# Side-chain substitutions in a nanobody against a bacterial DUF1905 protein

The starting design is a 120-residue nanobody (VHH) modelled against a bacterial DUF1905 domain-containing protein. It sits across a helical stretch of the target and also reaches both ends of the target chain. All structures and binding outcomes described here come from computation, not from measurement.

Target sequence: MVFTFTAPLWLWNGKGAWHFVTLPQDESSIIRMAVPRRGWGSVRVKARVGEAVWSTSIFPDSKAGAYLLPVKAEIRNAEGLAVGEPVTVTLSLDL

Starting nanobody sequence: QVQLVESGGGMVQPGGSLRLSCAASGFFPFQYLTSWVRRAPGKGPEWVSSIISDRGFRLYADSVKGRFTISRDNAKNTLYLQMNSLKPEDTALYYCAKHTSRSPHRKWDWGQGTQVTVSS

Backbone model:
């Protein structure tokens, strides 16, 4: 499964200064249906933003009904990403 | 009362084609995320394709991309899966599914399925 979406980068206001983009709800529902029910619910992905490509996991947020993609500092610095700005992400999942 | 009824399955040779239908009642398919899912013998469910109603996006599993086409006829309340270049590994029970509501916490409604068998 490969798709592209645009979402604002946001800062989680808890400990650790986590930065996320939230996946669209429909794609999140497809992923939730397609992923085997196991453990903690995280899903391995390959992500692309601009020229940056990396492997990470997306995590379910049951309150939002969507998955969150963490965007680590290395990626934010390389692509000049700022909180509140739209980020275009291409995700690849082995579904 | 929500109902999904799949049809159009059958036996076909490798390289052949089938068109699956899913007749919907009790809801309008254009208002919901709708999907095709398959279950091969002895395996769990495998997502095949989805159509995202409001954005018109169509998504495919890598194993079927370029061979399968999802579509919808709103006048007939029917979803379709056109399956071309069929392979033995496409053998499965095929279900259509709809999201139960637009709420992110709701489950999927399922049909009873239609069998597709691809063999020599």
């Amino acid at each position: 499964m490969v798709f592209t979406f645009t979402a604002p980068l946001w800062l989680w206001n808890g400990k650790g200064a986590w930065h996320f983009v939230t996946l669209p709800q429909d794609e999140s529902s497809i992923i939730r249906m397609a992923v085997p029910r196991r453990g903690w619910g995280s899903v391995r992905v390959k992500a692309r933003v601009g020229e940056a490509v990396w492997s990470t996991s997306i995590f379910p947020d049951s309150k939002a009904g969507a998955y969150l993609l963490p965007v680590k500092a290395e990626i934010r610095n390389a692509e000049g990403l700022a909180v509140g700005e739209p980020v275009t992400v291409t995700l690849s999942l082995d579904l | 009362q929500v109902q999904l009824v799949e049809s159009g399955g059958g036996m076909v040779q490798p390289g052949g084609s089938l068109r699956l239908s899913c007749a919907a009642s009790g809801f309008f398919p254009f208002q919901y995320l709708t999907s095709w899912v398959r279950r091969a013998p002895g395996k769990g469910p495998e997502w095949v394709s989805s159509i995202i109603s409001d954005r018109g996006f169509r998504l495919y599993a890598d194993s079927v991309k370029g061979r399968f086409t999802i579509s919808r006829d709103n006048a007939k309340n029917t979803l379709y899966l056109q399956m071309n270049s069929l392979k033995p590994e496409d053998t499965a029970l095929y279900y259509c599914a709809k999201h139960t509501s637009r709420s992110p916490h709701r489950k999927w409604d399922w049909g009873q399925g239609t069998q597709v068998t691809v063999s020599s």

Residues are numbered sequentially along each chain, not by an antibody scheme. The target helix presents the acidic Asp26 and Glu27, then Ser29 and the nonpolar Ile30, Met33 and Ala34. The binder's CDR1 and CDR2 loops cover the acidic end and Ile30, while CDR3 meets Ser29 and Met33. In the binder's framework, Val37 and Trp47 lie against the nonpolar end, and Asp62 hydrogen-bonds to the backbone of target Met1.

Each candidate is compared with the parent sequence, the best design up to that point.

## CDR1 and CDR2 along the helix

The first candidate carries Arg55→Gln in CDR2, where the arginine forms a salt bridge with target Glu27. Predicted affinity is much lower, and the candidate cannot be placed reliably on the target. Glutamine can hydrogen-bond but has no charge, so loss of the ion pair is the likely cause.

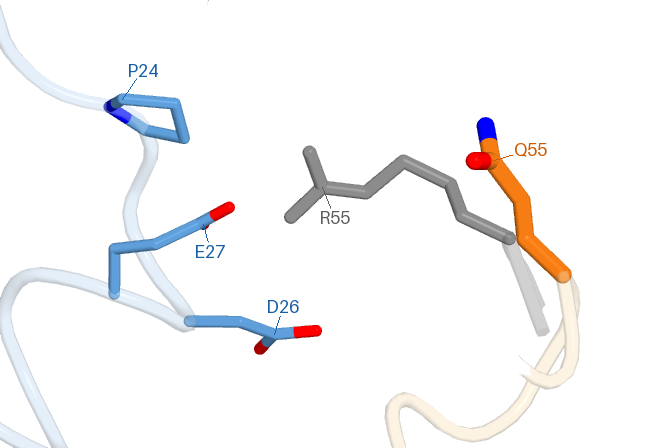
Arg55→Gln is overlaid on the parent pose, with the old side chain in gray, the new one in orange and target Pro24, Asp26 and Glu27 in blue. These views use one predicted model apiece and draw its polar contacts as dashes; the text goes by what most predictions agree on, which may be fewer bonds.

Arg55→His puts an imidazole ring in place of the same partner of target Glu27. This is predicted to diminish binding sharply, and no dependable pose emerges. Histidine is shorter than arginine and mostly uncharged at neutral pH, so it probably cannot sustain the bridge.

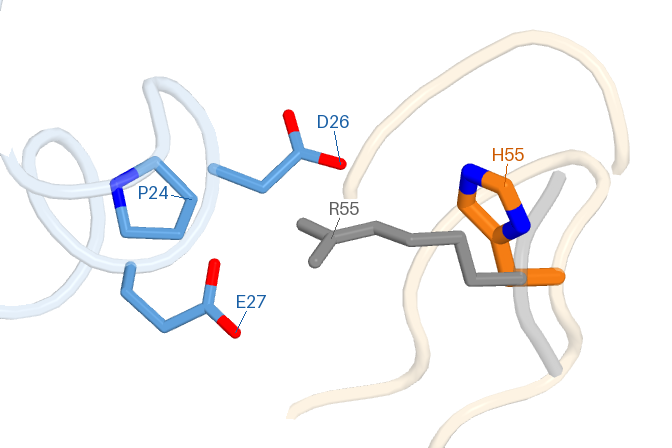
Arg55→His is overlaid on the parent pose near target Pro24, Asp26 and Glu27.

In CDR1, Leu33→Arg replaces a side chain that rests against target Asp26 and Ile30. The candidate is expected to be a far weaker binder, and its position is uncertain. Although acidic residues lie nearby, a long, charged side chain may fit poorly against the nonpolar Ile30.

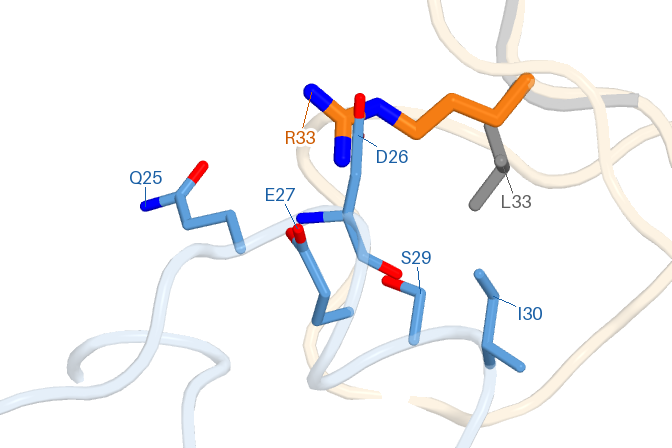
Leu33→Arg is superimposed on the parent pose beside target Gln25, Asp26, Glu27, Ser29 and Ile30.

Leu59→Asp alters a CDR2 residue that only grazes target Met1, Val2, Phe3, Glu27 and Ile30. Predicted binding is greatly reduced, with no well-defined complex. A carboxylate here would plausibly lose water among nonpolar groups and be repelled by Glu27, so even a light contact can restrict the choice of side chain.

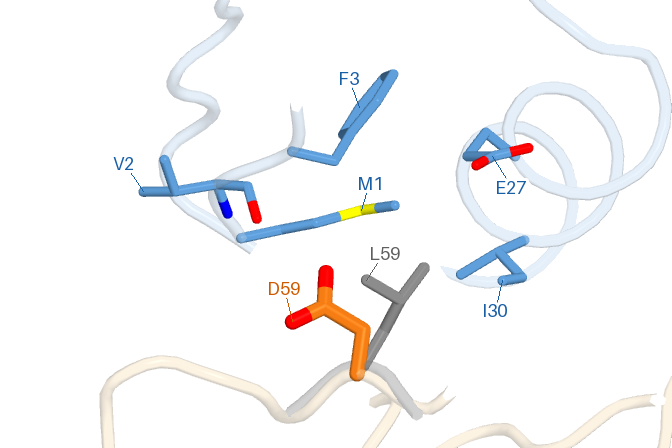
Leu59→Asp is overlaid on the parent pose near target Met1, Val2, Phe3, Glu27 and Ile30.

Arg55→Asp reverses the charge that pairs with target Glu27. The substitution is predicted to be severely damaging and leaves the binding mode unresolved. Repulsion may contribute, but the neutral replacements suggest that losing the long, positive side chain is enough.

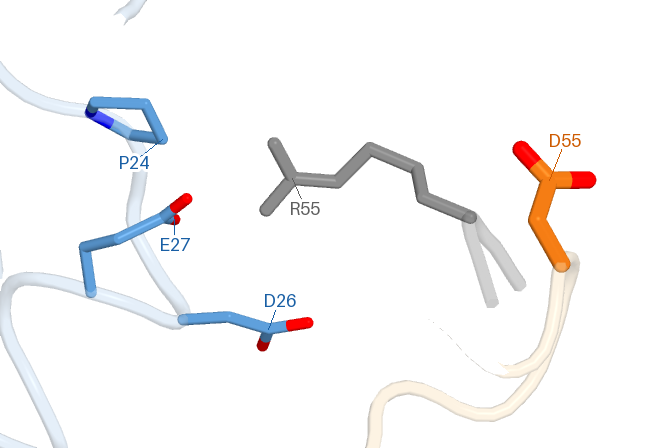
Arg55→Asp is superimposed on the parent pose beside target Pro24, Asp26 and Glu27.

Leu33→Asn exchanges the leucine lying against target Asp26 and Ile30 for an amide of similar size. Predicted affinity is far lower, and no trustworthy placement is found. Because size changes little, the result points to a need for nonpolar surface beside Ile30.

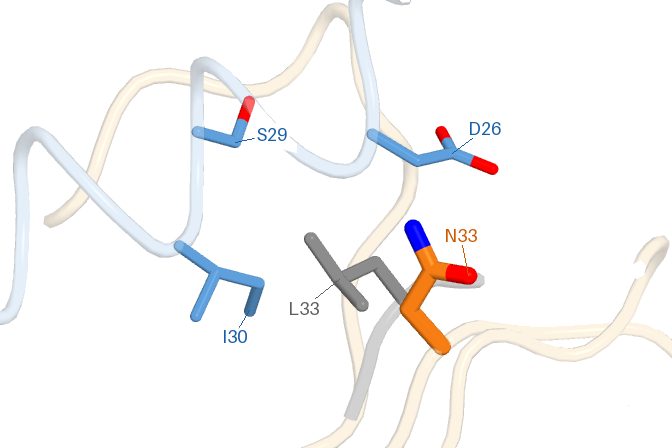
Leu33→Asn is shown with target Asp26, Ser29 and Ile30.

Leu33→Gly removes altogether the side chain that touches target Asp26 and Ile30. Predicted binding is reduced, though less severely than with arginine or asparagine, and the pose is again uncertain. Glycine presumably gives up the packing without the added cost of burying a polar group. The starting design remains the parent sequence.

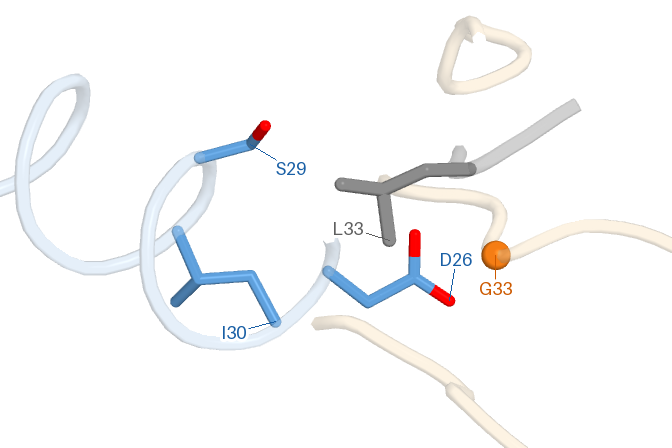
Leu33→Gly is shown beside target Asp26, Ser29 and Ile30.

## The rim of the interface

Tyr32→Lys changes the neighboring CDR1 residue, which has no persistent contact with the target. It is predicted to boost binding greatly. The lysine forms a salt bridge with target Asp26, which apparently outweighs the loss of the hydrogen bond between binder Asp62 and target Met1. This candidate becomes the parent sequence.

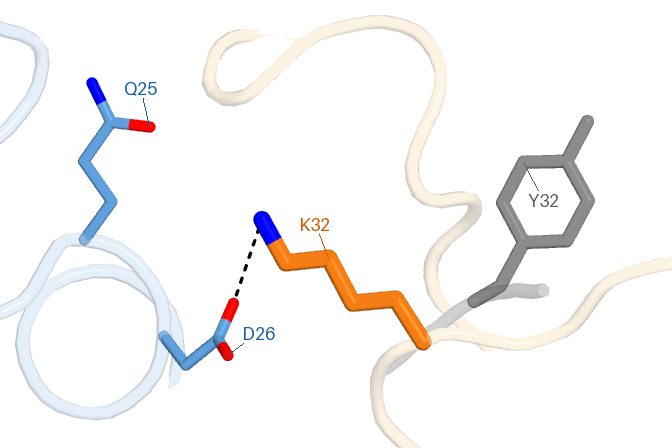
Tyr32→Lys is shown with target Gln25 and Asp26.

Phe57→Thr replaces a CDR2 ring that just brushes target Glu27. Predicted affinity is higher, and the substitution is carried forward. Threonine makes no lasting contact, and binder Asp62 now lies near the like-charged target Asp94, so the contacts do not explain the gain.

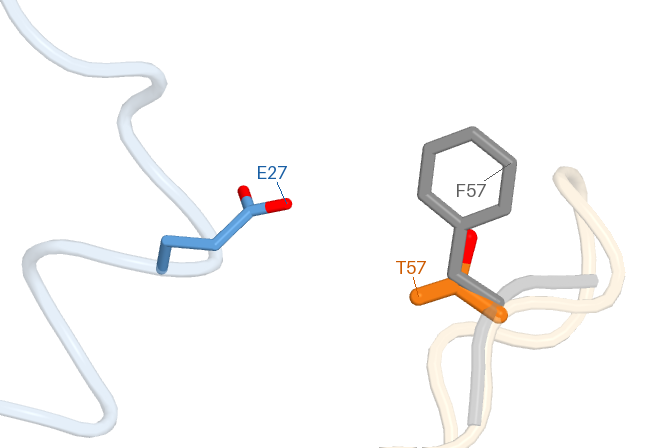
Phe57→Thr is shown beside target Glu27.

The next candidate combines Gly56→Ala + Pro104→Arg. The CDR2 glycine has no regular partner on the target, while the CDR3 proline rests on target Gly65. Predicted binding is essentially unchanged, and the parent sequence is retained. Neither new residue engages the target consistently, which suggests that the proline contact is dispensable, although opposing effects could cancel.

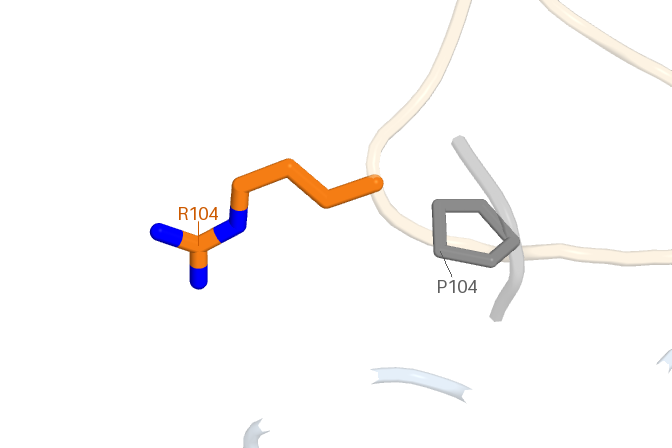
Pro104→Arg is shown with the parent binder overlaid on the new pose and no target residue near enough to draw.

Lys32→His replaces the lysine that both lies against target Asp26 and pairs with its charge. The candidate is expected to be a weaker binder, so the lysine stays. Histidine holds no stable contact, and binder Ile52 loses its packing against target Ile30. Binder Ser53 gains hydrogen bonding to Asp26, but this seems insufficient to replace the salt bridge.

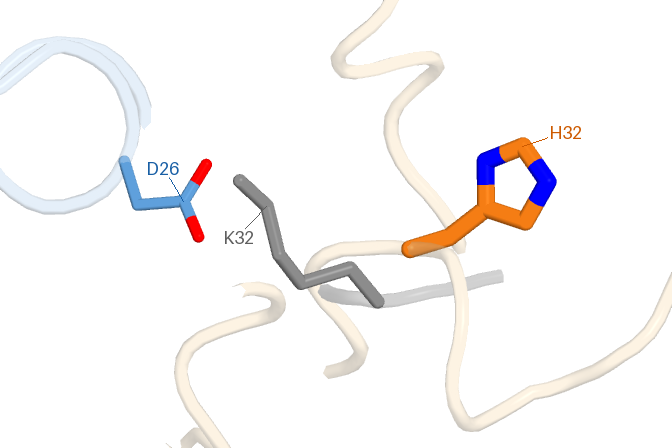
Lys32→His is shown beside target Asp26.

Ser103→Lys + Pro104→Arg places positive charges in CDR3, where the serine makes no sustained contact and the proline touches target Gly65. Predicted binding is improved, and both substitutions enter the parent sequence. Neither new side chain settles against the target, and packing is lost between binder Lys32 and target Asp26 and between binder Ile52 and target Ile30, although the Lys32 salt bridge remains. The contacts therefore offer no explanation, and neither substitution can be credited alone.

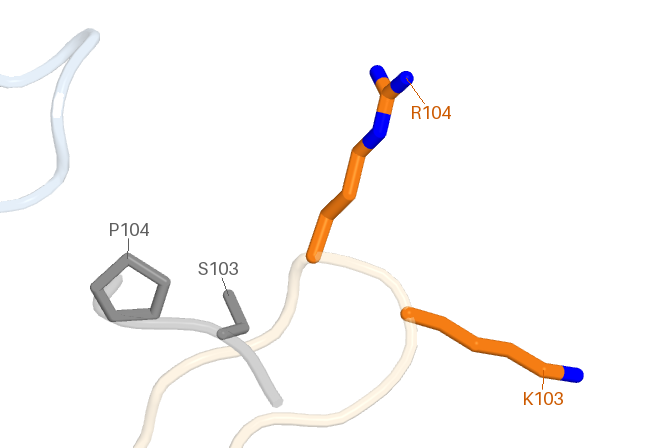
Ser103→Lys + Pro104→Arg is shown with the parent binder overlaid on the new pose and no target residue within drawing range.

## The surface around target Ile30 and Met33

Ser35→Ile enlarges a CDR1 residue that lightly touches target Met33. It is predicted to be strongly damaging and is not kept. The isoleucine does pack against Met33, so the contacts alone do not account for the loss. One possibility is that a bulky, branched side chain crowds a space suited to serine.

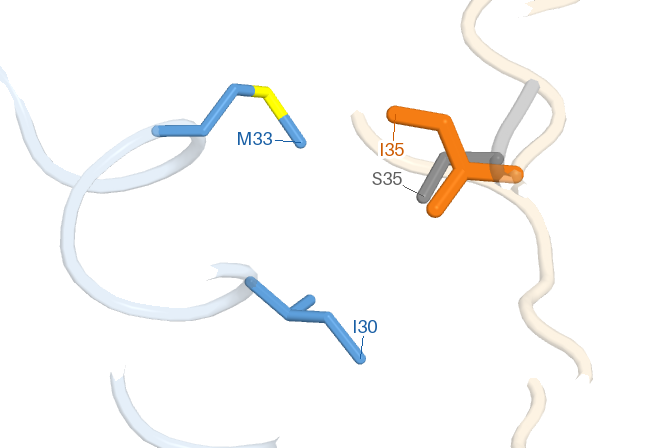
Ser35→Ile is shown with target Ile30 and Met33.

Lys32→Tyr + Trp108→Thr changes both the lysine bridging to target Asp26 and the CDR3 tryptophan covering target Ser29 and Met33. Predicted affinity is much lower, and the parent sequence stands. Neither replacement maintains a target contact. Binder His99 shifts from target Ser29 to Met33, and binder Trp110 loses touch with Met33. Meanwhile, binder Ile52 regains target Ile30, and binder Asp62 forms a backbone hydrogen bond with target Leu95. Undoing the favorable lysine substitution could explain much of the loss, so the tryptophan's share is unknown.

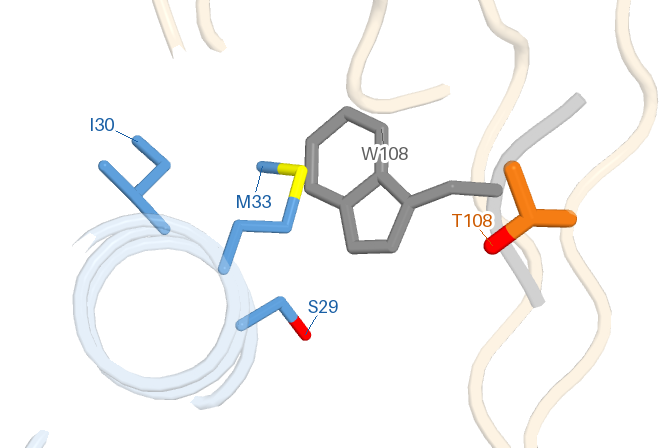
Trp108→Thr is shown with target Ser29, Ile30 and Met33.

In Leu59→Asp + His99→Tyr, the original leucine skims target Met1, Val2, Phe3, Glu27 and Ile30, and the CDR3 histidine lies against target Ser29. The pair is predicted to diminish binding greatly, yields no reliable pose and is not adopted. Leu59→Asp alone has a similarly severe effect on the starting design, so this result says little about tyrosine at position 99.

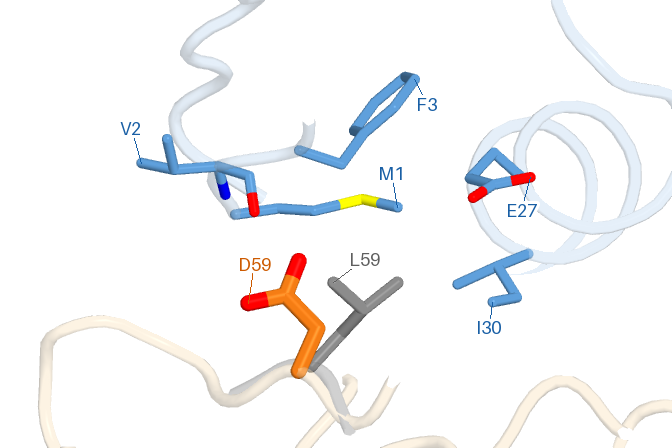
Leu59→Asp is superimposed on the parent pose beside target Met1, Val2, Phe3, Glu27 and Ile30.

Leu33→Trp introduces a large aromatic side chain where leucine meets target Asp26 and Ile30. The candidate is expected to be a much weaker binder, and leucine is retained. Tryptophan keeps those contacts and extends to target Ser29 and Met33, while binder Ser35, Ile52 and Leu59 gain packing against target Met33, Ile30 and Met1, respectively. However, binder His99 and Trp108 both lose contact with target Ser29. The ring may be displacing CDR3, in which case the added contact comes at the cost of overall fit.

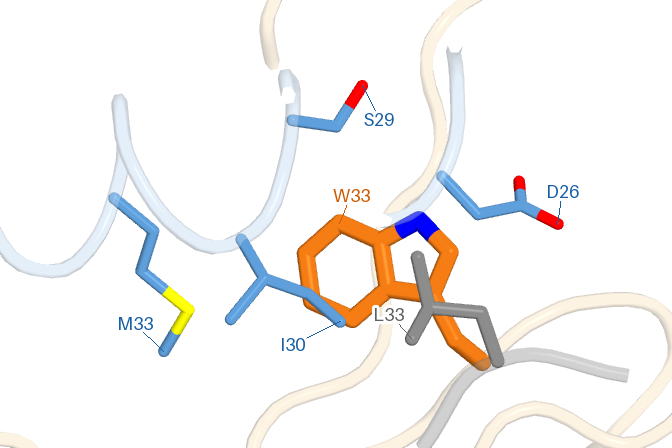
Leu33→Trp is shown with target Asp26, Ser29, Ile30 and Met33.

## The interface as a whole

The highest-ranked design of the series carries Tyr32→Lys + Phe57→Thr + Ser103→Lys + Pro104→Arg. Its predicted affinity is much higher than that of the starting design, and its interface is modelled with confidence.

Final nanobody sequence: QVQLVESGGGMVQPGGSLRLSCAASGFFPFQKLTSWVRRAPGKGPEWVSSIISDRGTRLYADSVKGRFTISRDNAKNTLYLQMNSLKPEDTALYYCAKHTSRKRHRKWDWGQGTQVTVSS

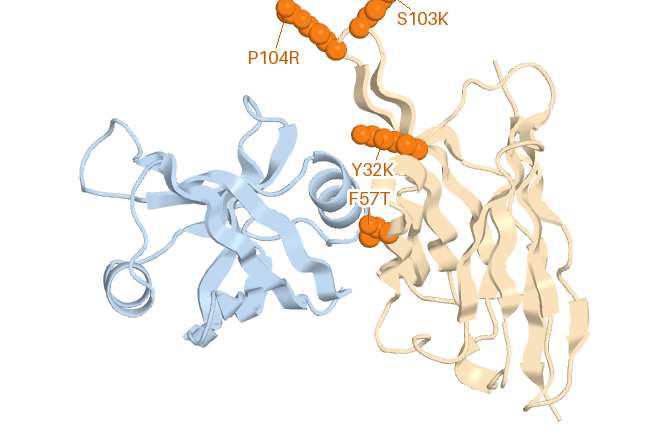
The final complex is shown with the target in pale blue, the binder in pale orange and the side chains that differ from the start as orange spheres.

Against this target, the predictions favor long, positive side chains facing the acidic end of the helix: binder Lys32 for target Asp26, and binder Arg55 for target Glu27. Histidine is a poor substitute at either site. Beside target Ile30, they favor a medium-sized nonpolar residue at binder position 33, where leucine outranks glycine, asparagine, arginine and tryptophan.

The modelled interface also rests on binder Val37, Trp47, Trp108 and Trp110 around the nonpolar end of the helix, with Ser50, Ile52 and His99 alongside, although no candidate varies any of these alone. At the binder's rim, Thr57 and the Lys103 and Arg104 pair are favored for reasons the contacts do not reveal.

The predictions argue against removing the positive charge at binder position 32 or 55, replacing Leu59 with an acid, and adding bulk at position 33 or 35, even when the larger side chain touches more of the target.